The target is the YDG domain of the histone-lysine N-methyltransferase family member SUVH9 from Arabidopsis thaliana.

Target sequence: GSIPGVQVGDIFFFRFELCVMGLHGHPQSGIDFLTGSLSSNGEPIATSVIVSGGYEDDDDQGDVIMYTGQGGQDRLGRQAEHQRLEGGNLAMERSMYYGIEVRVIRGLKYENEVSSRVYVYDGLFRIVDSWFDVGKSGFGVFKYRLER

Starting nanobody, numbered sequentially along the chain: EVQLVESGGGVVQPGGSLRLSCAASGFTISEYDMYWYRQAAGIERELIASIESDGYIAYVKSVKGRFTISRDNSENTMYLQMNSLRAEDTGLYYCAKTLKPGGSGSSSSPDGWFYWGQGTLVTVSS

In silico complex, binder last:
């Protein structure tokens, strides 16, 4: 859900600020979720995602996001295993199933510094579809279509 | 000895249904991630559906909503229910077992990650 005192377009300079504000509590992962032990039905529930890069090409306004799941990459960032429905990937699928909106935070590069990044809160999106997607490697990754 | 035997293929009209079976022996099916693949003529095998050892299920977009993967642990058999079949679903259908429990492997391509069955042919034509 939305966070009181935080508006769409608010800018944050560090990941820890997202945690303090309750926007995105996971220090490392781009998917934040309630674990099954914290949900009323024992299933993991995704609450926010951090998206790298700009808006998708569908509407130019960033109202549609094609989000890629986690896991199965080697040290060079190449897909070397099929992704599994576990952790954040399962949490995204469950939030889709139950119609639970997720907060979207966009990470943008800051060009005049080495590896600097800022974070922009972009509001609530609904996960409307998911599927296994198979790339050139032959390994499957999960895709999630998010719509505002 | 590990064996996977697919059955249930046949000729069916567009819009029709088939149910494929993958009978497993030499291992306990519920301990492994299991997959259905298909291969049309002249094309590499493509993933269509998975069922993880813990029971979670995933589909590629082209079959989602039309196909249902399941397993019966007491019969050590995996199934693929195929509804609303289309001509593009024609092909040789394989079940596949990962080499290690939980889907682990070390090959640079999926072909090296699996034990494969011999396949069952599905033909969708009028």
């Amino acid at each position: 859900g939305s966070i009181p005192g935080v508006q769409v377009g608010d800018i944050f300079f560090f990941r820890f600020e997202l945690c303090v504000m309750g926007l995105h509590g996971h220090p490392q992962s781009g998917i934040d979720f309630l674990t099954g032990s914290l949900s009323s039905n024992g299933e993991p529930i995704a609450t926010s995602v951090i998206v790298s890069g700009g808006y998708e090409d569908d509407d130019d306004q960033g109202d549609v996001i094609m989000y890629t799941g986690q896991g199965g990459q080697d040290r060079l960032g190449r897909q070397a295993e099929h992704q599994r429905l576990e952790g954040g990937n399962l949490a995204m699928e469950r939030s889709m199933y139950y119609g639970i909106e997720v907060r979207v935070i966009r990470g943008l590069k800051y060009e005049n510094e080495v590896s600097s990044r800022v974070y922009v809160y972009d509001g609530l999106f609904r996960i409307v579809d998911s599927w296994f997607d198979v790339g050139k490697s032959g390994f499957g990754v999960f895709k999630y279509r998010l719509e505002r | 000895e590990v064996q996977l035997v697919e059955s249930g293929g046949g000729v069916v009209q567009p819009g029709g249904s088939l149910r494929l079976s993958c009978a497993a022996s030499g291992f306990t099916i519920s301990e492994y991630d299991m997959y259905w693949y298909r291969q049309a003529a002249g094309i590499e095998r493509e993933l269509i559906a998975s069922i993880e050892s813990d029971g979670y299920i995933a589909y590629v977009k082209s079959v989602k909503g039309r196909f249902t993967i399941s397993r019966d642990n007491s019969e050590n058999t995996m199934y693929l229910q195929m509804n609303s079949l289309r001509a593009e679903d024609t092909g040789l259908y394989y079940c596949a077992k990962t080499l290690k429990p939980g889907g682990s492997g070390s090959s640079s391509s999926p072909d090296g990650w699996f034990y494969w069955g011999q396949g069952t042919l599905v033909t969708v034509s009028s």

All structures and binding effects described here are computed predictions, not measurements.

The first candidate carries p.Asp33Gln in the binder's CDR1, where the aspartate forms a salt bridge with target Arg84. Bottom line on this mutation: far poorer predicted binding, so the starting design remains the running best. The mutant cannot be placed reliably on the target. Glutamine is neutral, and losing the charge opposite the arginine is a likely cause.

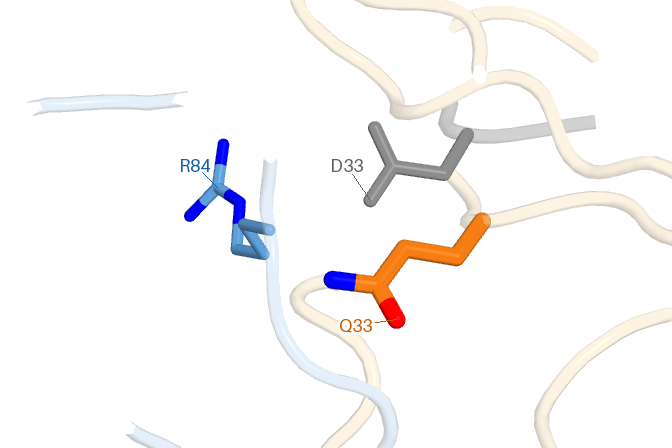
Binder p.Asp33Gln beside target Arg84, with the old side chain gray, the new one orange and the target residue blue. Each close-up shows one of several predicted models, with close polar atoms joined by dashes; the description keeps to bonds found in a majority of the models.

In CDR3, p.Trp113Tyr replaces a tryptophan that rests against target Glu81 and Phe139. Swap in tyrosine and the nanobody ends up a slightly stronger predicted binder, becoming the running best. Tyr113 keeps the Glu81 contact but gives up Phe139. A smaller ring may be easier to accommodate here.

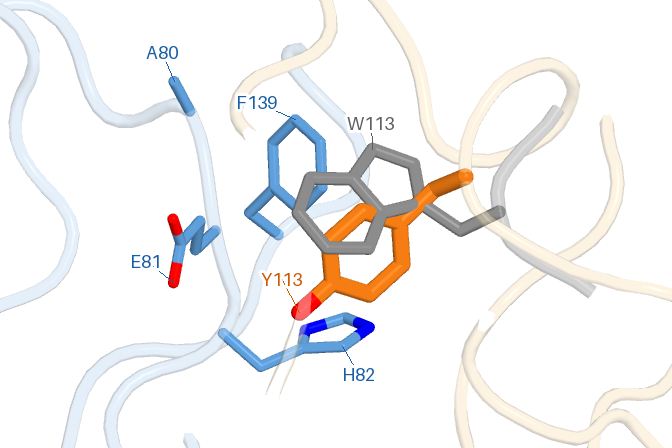
Binder p.Trp113Tyr with target Ala80, Glu81, His82 and Phe139.

The mutation p.Ile57Thr alters a CDR2 isoleucine that only grazes target Leu85. With it applied, predicted binding is roughly maintained, and the running best keeps isoleucine. Threonine brushes Leu85 just as lightly, suggesting that this side chain matters little. A backbone hydrogen bond appears between binder Ser107 and target Ala80, without evident benefit.

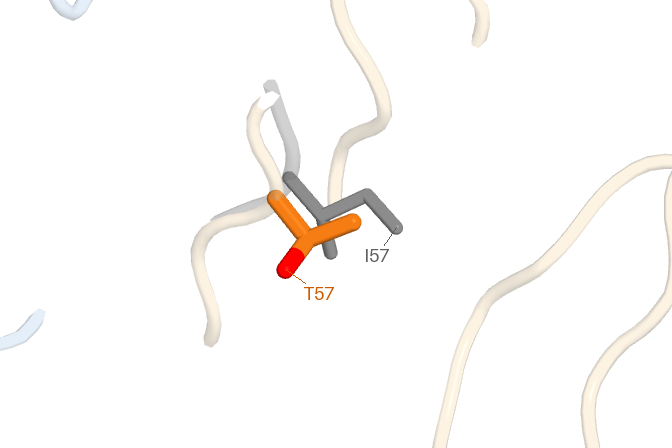
Close-up of binder p.Ile57Thr.

Next, p.Tyr113Lys replaces the CDR3 tyrosine lying against target Glu81. Bottom line on lysine: improved predicted binding, and a new running best. Lys113 makes no lasting target contact, and binder Phe114 loses its packing against target His82, so the contacts do not explain the gain. Perhaps a bulky ring is a burden here, while a flexible, positive side chain suits the neighbourhood of acidic Glu81.

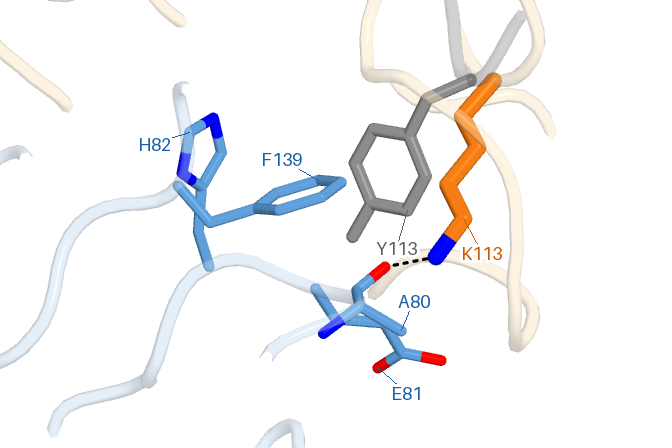
Binder p.Tyr113Lys with target Ala80, Glu81, His82 and Phe139.

Also in CDR3, p.Ser107Pro changes a serine with no stable hold on the target. Swap in proline and modelled binding ends up slightly stronger, so the mutation joins Lys113 in the running best. Pro107 only skims target Glu81. Because proline restricts the backbone, it may help by steadying a loop rich in glycine and serine.

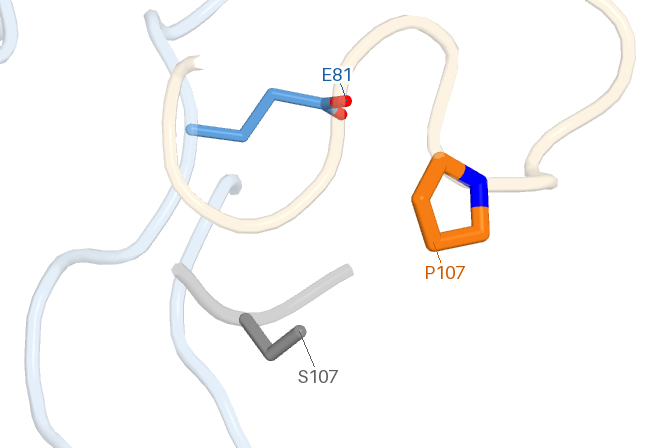
Binder p.Ser107Pro near target Glu81, with the old binder overlaid on the new pose.

The mutation p.Asp111Phe changes a CDR3 aspartate whose backbone hydrogen-bonds to that of target Ala80. With it applied, binding is predicted to be reduced, and Asp111 stays. Phe111 finds no steady partner, although binder Ser106 and Ser108 now meet target Phe139, and binder Pro107 meets target His82. The phenyl ring probably rearranges the loop, trading the backbone bond for less useful packing.

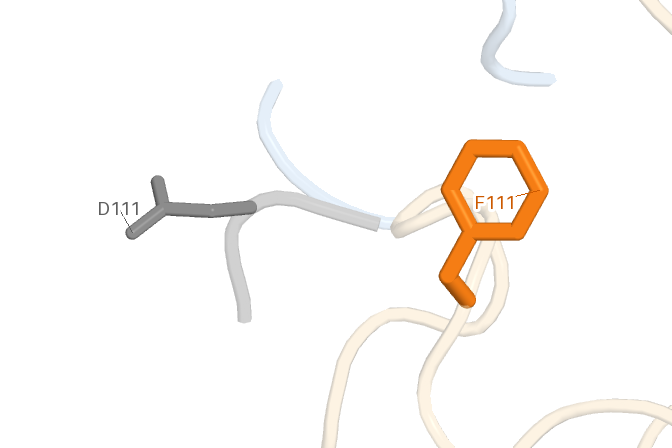
Binder p.Asp111Phe, with the old binder overlaid on the new pose.

In p.Gly103Tyr, the residue replaced is a CDR3 glycine in faint contact with target Arg84. Bottom line on this candidate: far poorer computed binding, and the running best is unchanged. No trustworthy bound arrangement emerges. Tyrosine may crowd the arginine, or the loop may need a backbone shape that only glycine adopts easily.

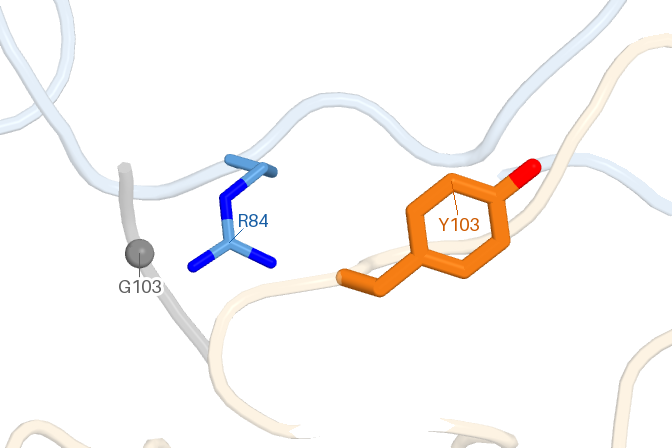
Binder p.Gly103Tyr near target Arg84, with the old binder overlaid on the new pose.

In CDR2, p.Glu52Ser replaces a glutamate that lies against target Arg84 and Leu85, forming a salt bridge with the former and a hydrogen bond to the latter's backbone. Swap in serine and the nanobody ends up a weaker predicted binder, so Glu52 stays. Ser52 hardly reaches Arg84, and binder Leu47 loses target His82. New hydrogen bonds from the CDR3 backbone to target Arg84 and Glu86 do not compensate. Serine apparently lacks the reach, and perhaps the charge, that this site needs.

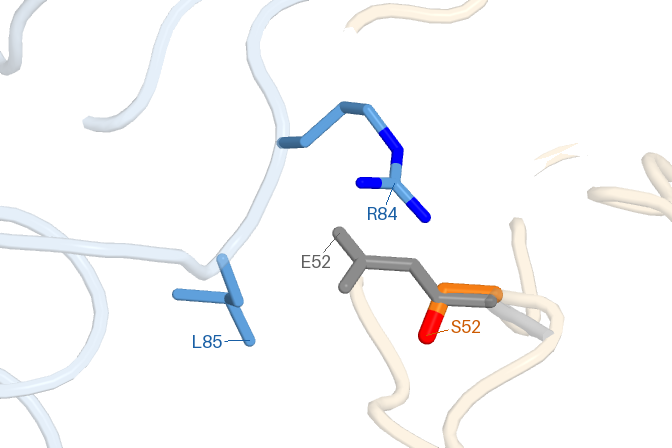
Binder p.Glu52Ser with target Arg84 and Leu85.

The mutation p.Ser108Tyr changes a CDR3 serine whose backbone hydrogen-bonds to target Glu81. With it applied, expected binding is reduced, and serine is retained. Tyr108 instead lies against target Asp74 and Arg75, hydrogen-bonding to the arginine. Among other additions, binder Ser109 bonds to Glu81 and binder Asp54 forms a salt bridge with target Arg84. These gains do not explain the decline, though reaching the new patch may pull the loop out of a better position.

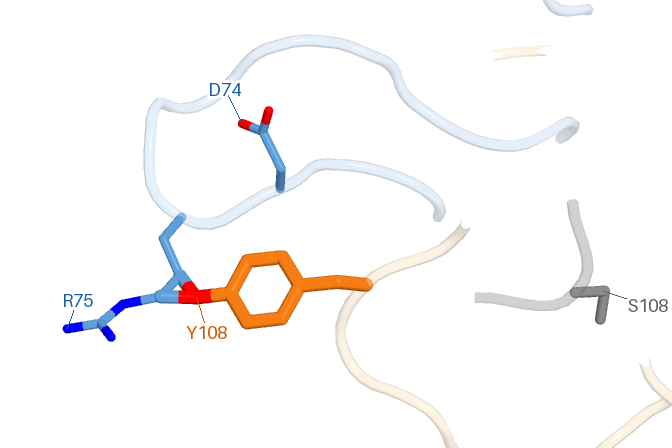
Binder p.Ser108Tyr with target Asp74 and Arg75, the old binder overlaid on the new pose.

In CDR1, p.Tyr35Ser replaces a tyrosine packed against target His82. Bottom line on serine here: far poorer predicted binding, so Tyr35 stays. The complex is too uncertain for its contacts to be read. An aromatic ring offers histidine a broad surface, and serine probably leaves a gap in its place.

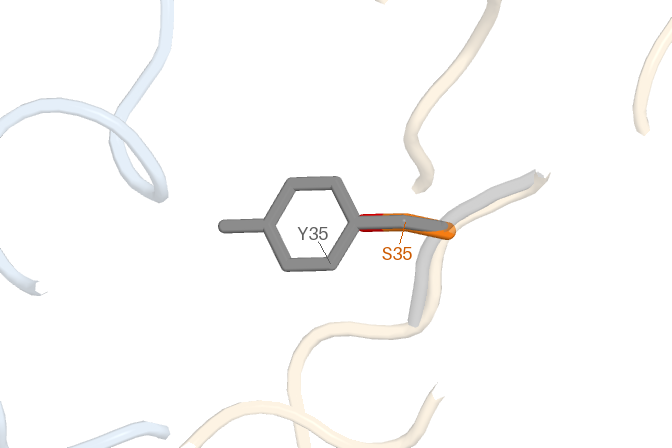
Binder p.Tyr35Ser, with the old binder overlaid on the new pose.

The next candidate applies p.Asp33Gln to the running best, now carrying Pro107 and Lys113, in which Asp33 still forms its salt bridge with target Arg84. Swap in glutamine and modelled binding ends up far weaker, so aspartate is kept. Gln33 hydrogen-bonds to Arg84, while binder Glu52 loses its packing against that arginine. Binder Gly103 and Ser104 gain hydrogen bonds to target Arg84 and Glu86, respectively. Neutral hydrogen bonds seem a poor substitute for the charge pair.

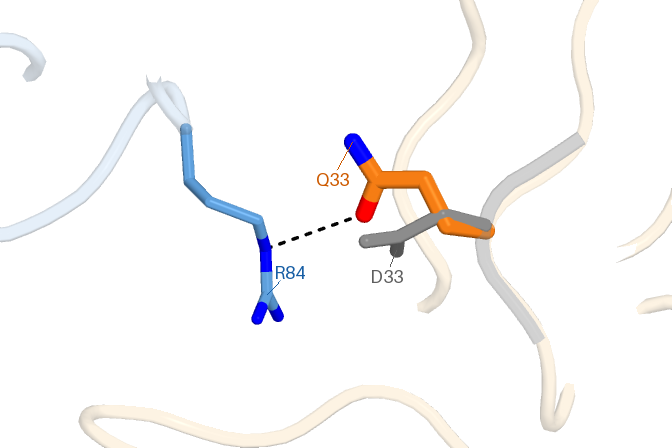
Binder p.Asp33Gln with target Arg84.

The mutation p.Gly102Trp replaces a CDR3 glycine that just brushes target Arg84. With it applied, predicted binding is about maintained, and the running best keeps glycine. Trp102 lies against target Arg84 and Glu86. Packing also appears between binder Asp33, Ser50 and Phe114 and target Arg84, Phe132 and His82, respectively. There seems to be room for a large ring, but the cost of ordering the loop may cancel the added contact.

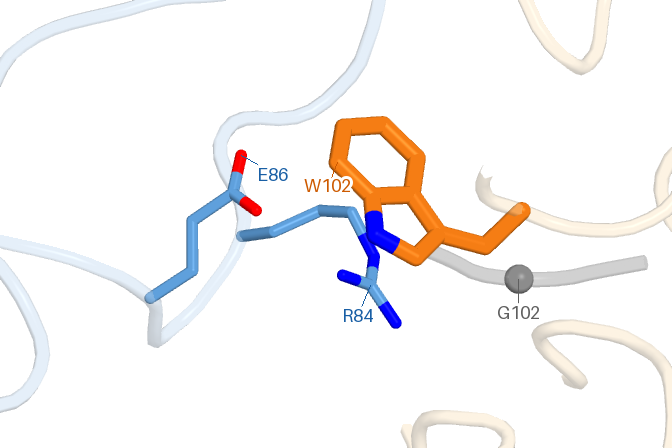
Binder p.Gly102Trp with target Arg84 and Glu86.

Back in CDR2, p.Glu52Asp shortens the glutamate that pairs with target Arg84, bonds to the backbone of target Leu85 and rests against both. Bottom line on aspartate: poorer predicted binding, and Glu52 stays. Asp52 preserves the salt bridge but loses the packing and the hydrogen bond. Together with the serine result, this suggests that charge alone is insufficient and that glutamate's extra methylene supplies the necessary reach.

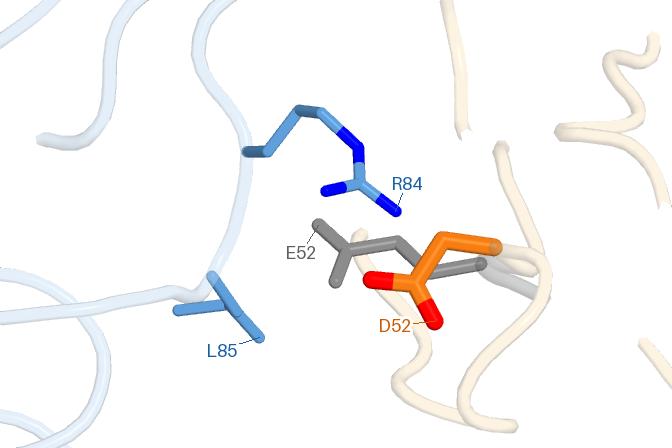
Binder p.Glu52Asp with target Arg84 and Leu85.

Nearby, p.Asp54Ala changes a CDR2 aspartate in marginal contact with target Arg84. Swap in alanine and the nanobody ends up a slightly weaker predicted binder, so the mutation is dropped. Ala54 has no persistent target contact. Binder Leu47 loses target His82, while the backbone of binder Gly102 gains a hydrogen bond to Arg84. The aspartate may offer the arginine a mild attraction even without a steady salt bridge.

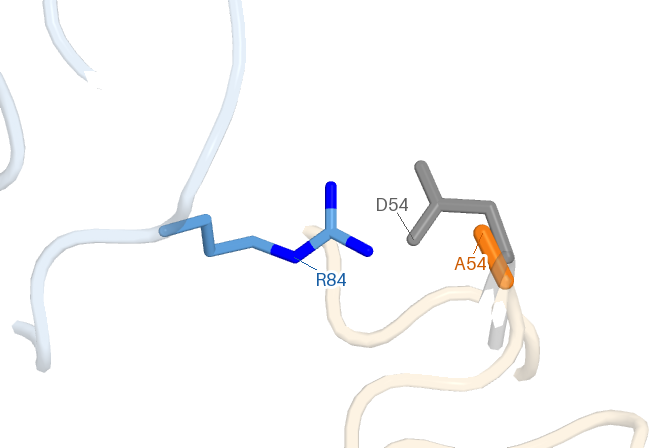
Binder p.Asp54Ala with target Arg84.

The best design overall carries p.Ser107Pro and p.Trp113Lys, the latter reached by way of tyrosine. It is predicted to bind far better than the starting nanobody, with moderate confidence in the modelled interface.

Final sequence: EVQLVESGGGVVQPGGSLRLSCAASGFTISEYDMYWYRQAAGIERELIASIESDGYIAYVKSVKGRFTISRDNSENTMYLQMNSLRAEDTGLYYCAKTLKPGGSGSPSSPDGKFYWGQGTLVTVSS

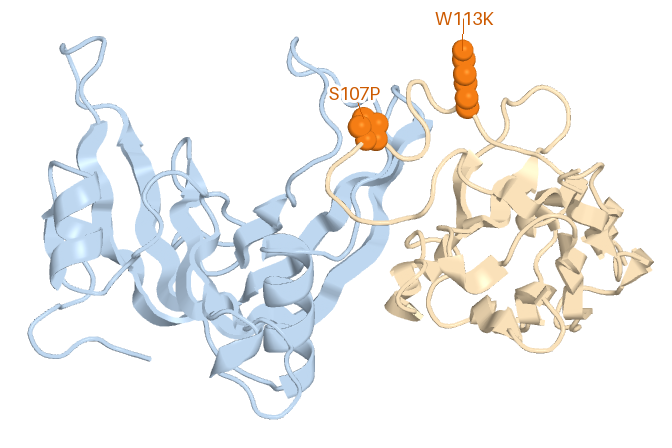
The whole final complex, with the target pale blue, the binder pale orange and the side chains that differ from the start as orange spheres.

The predictions favor a binder that meets target Arg84 with acidic side chains: aspartate at 33, glutamate at 52 for its reach to target Leu85, and, less importantly, aspartate at 54. They also favor an aromatic Tyr35 against target His82, which binder Tyr37 and Leu47 contact as well.

Much of the remaining modelled interface is untested by mutation. Binder Leu47, Ala58 and Val60 offer nonpolar surfaces to target Phe132, whose backbone pairs with that of binder Tyr59. Binder Tyr56 covers target Leu85 and Leu90, binder Lys61 lies against target Trp131, and binder Lys64 forms a salt bridge with target Asp129.

In CDR3, the predictions favor proline at 107 and lysine over an aromatic ring at 113, with the backbones of Ser108 and Ser109 bonding to target Glu81 and that of Asp111 to target Ala80. They argue against neutralizing binder position 33, shrinking 35 or 52, and placing aromatic bulk at 103, 108 or 111. Even where such bulk is tolerated, as at 102, extra contact brings no predicted gain in binding.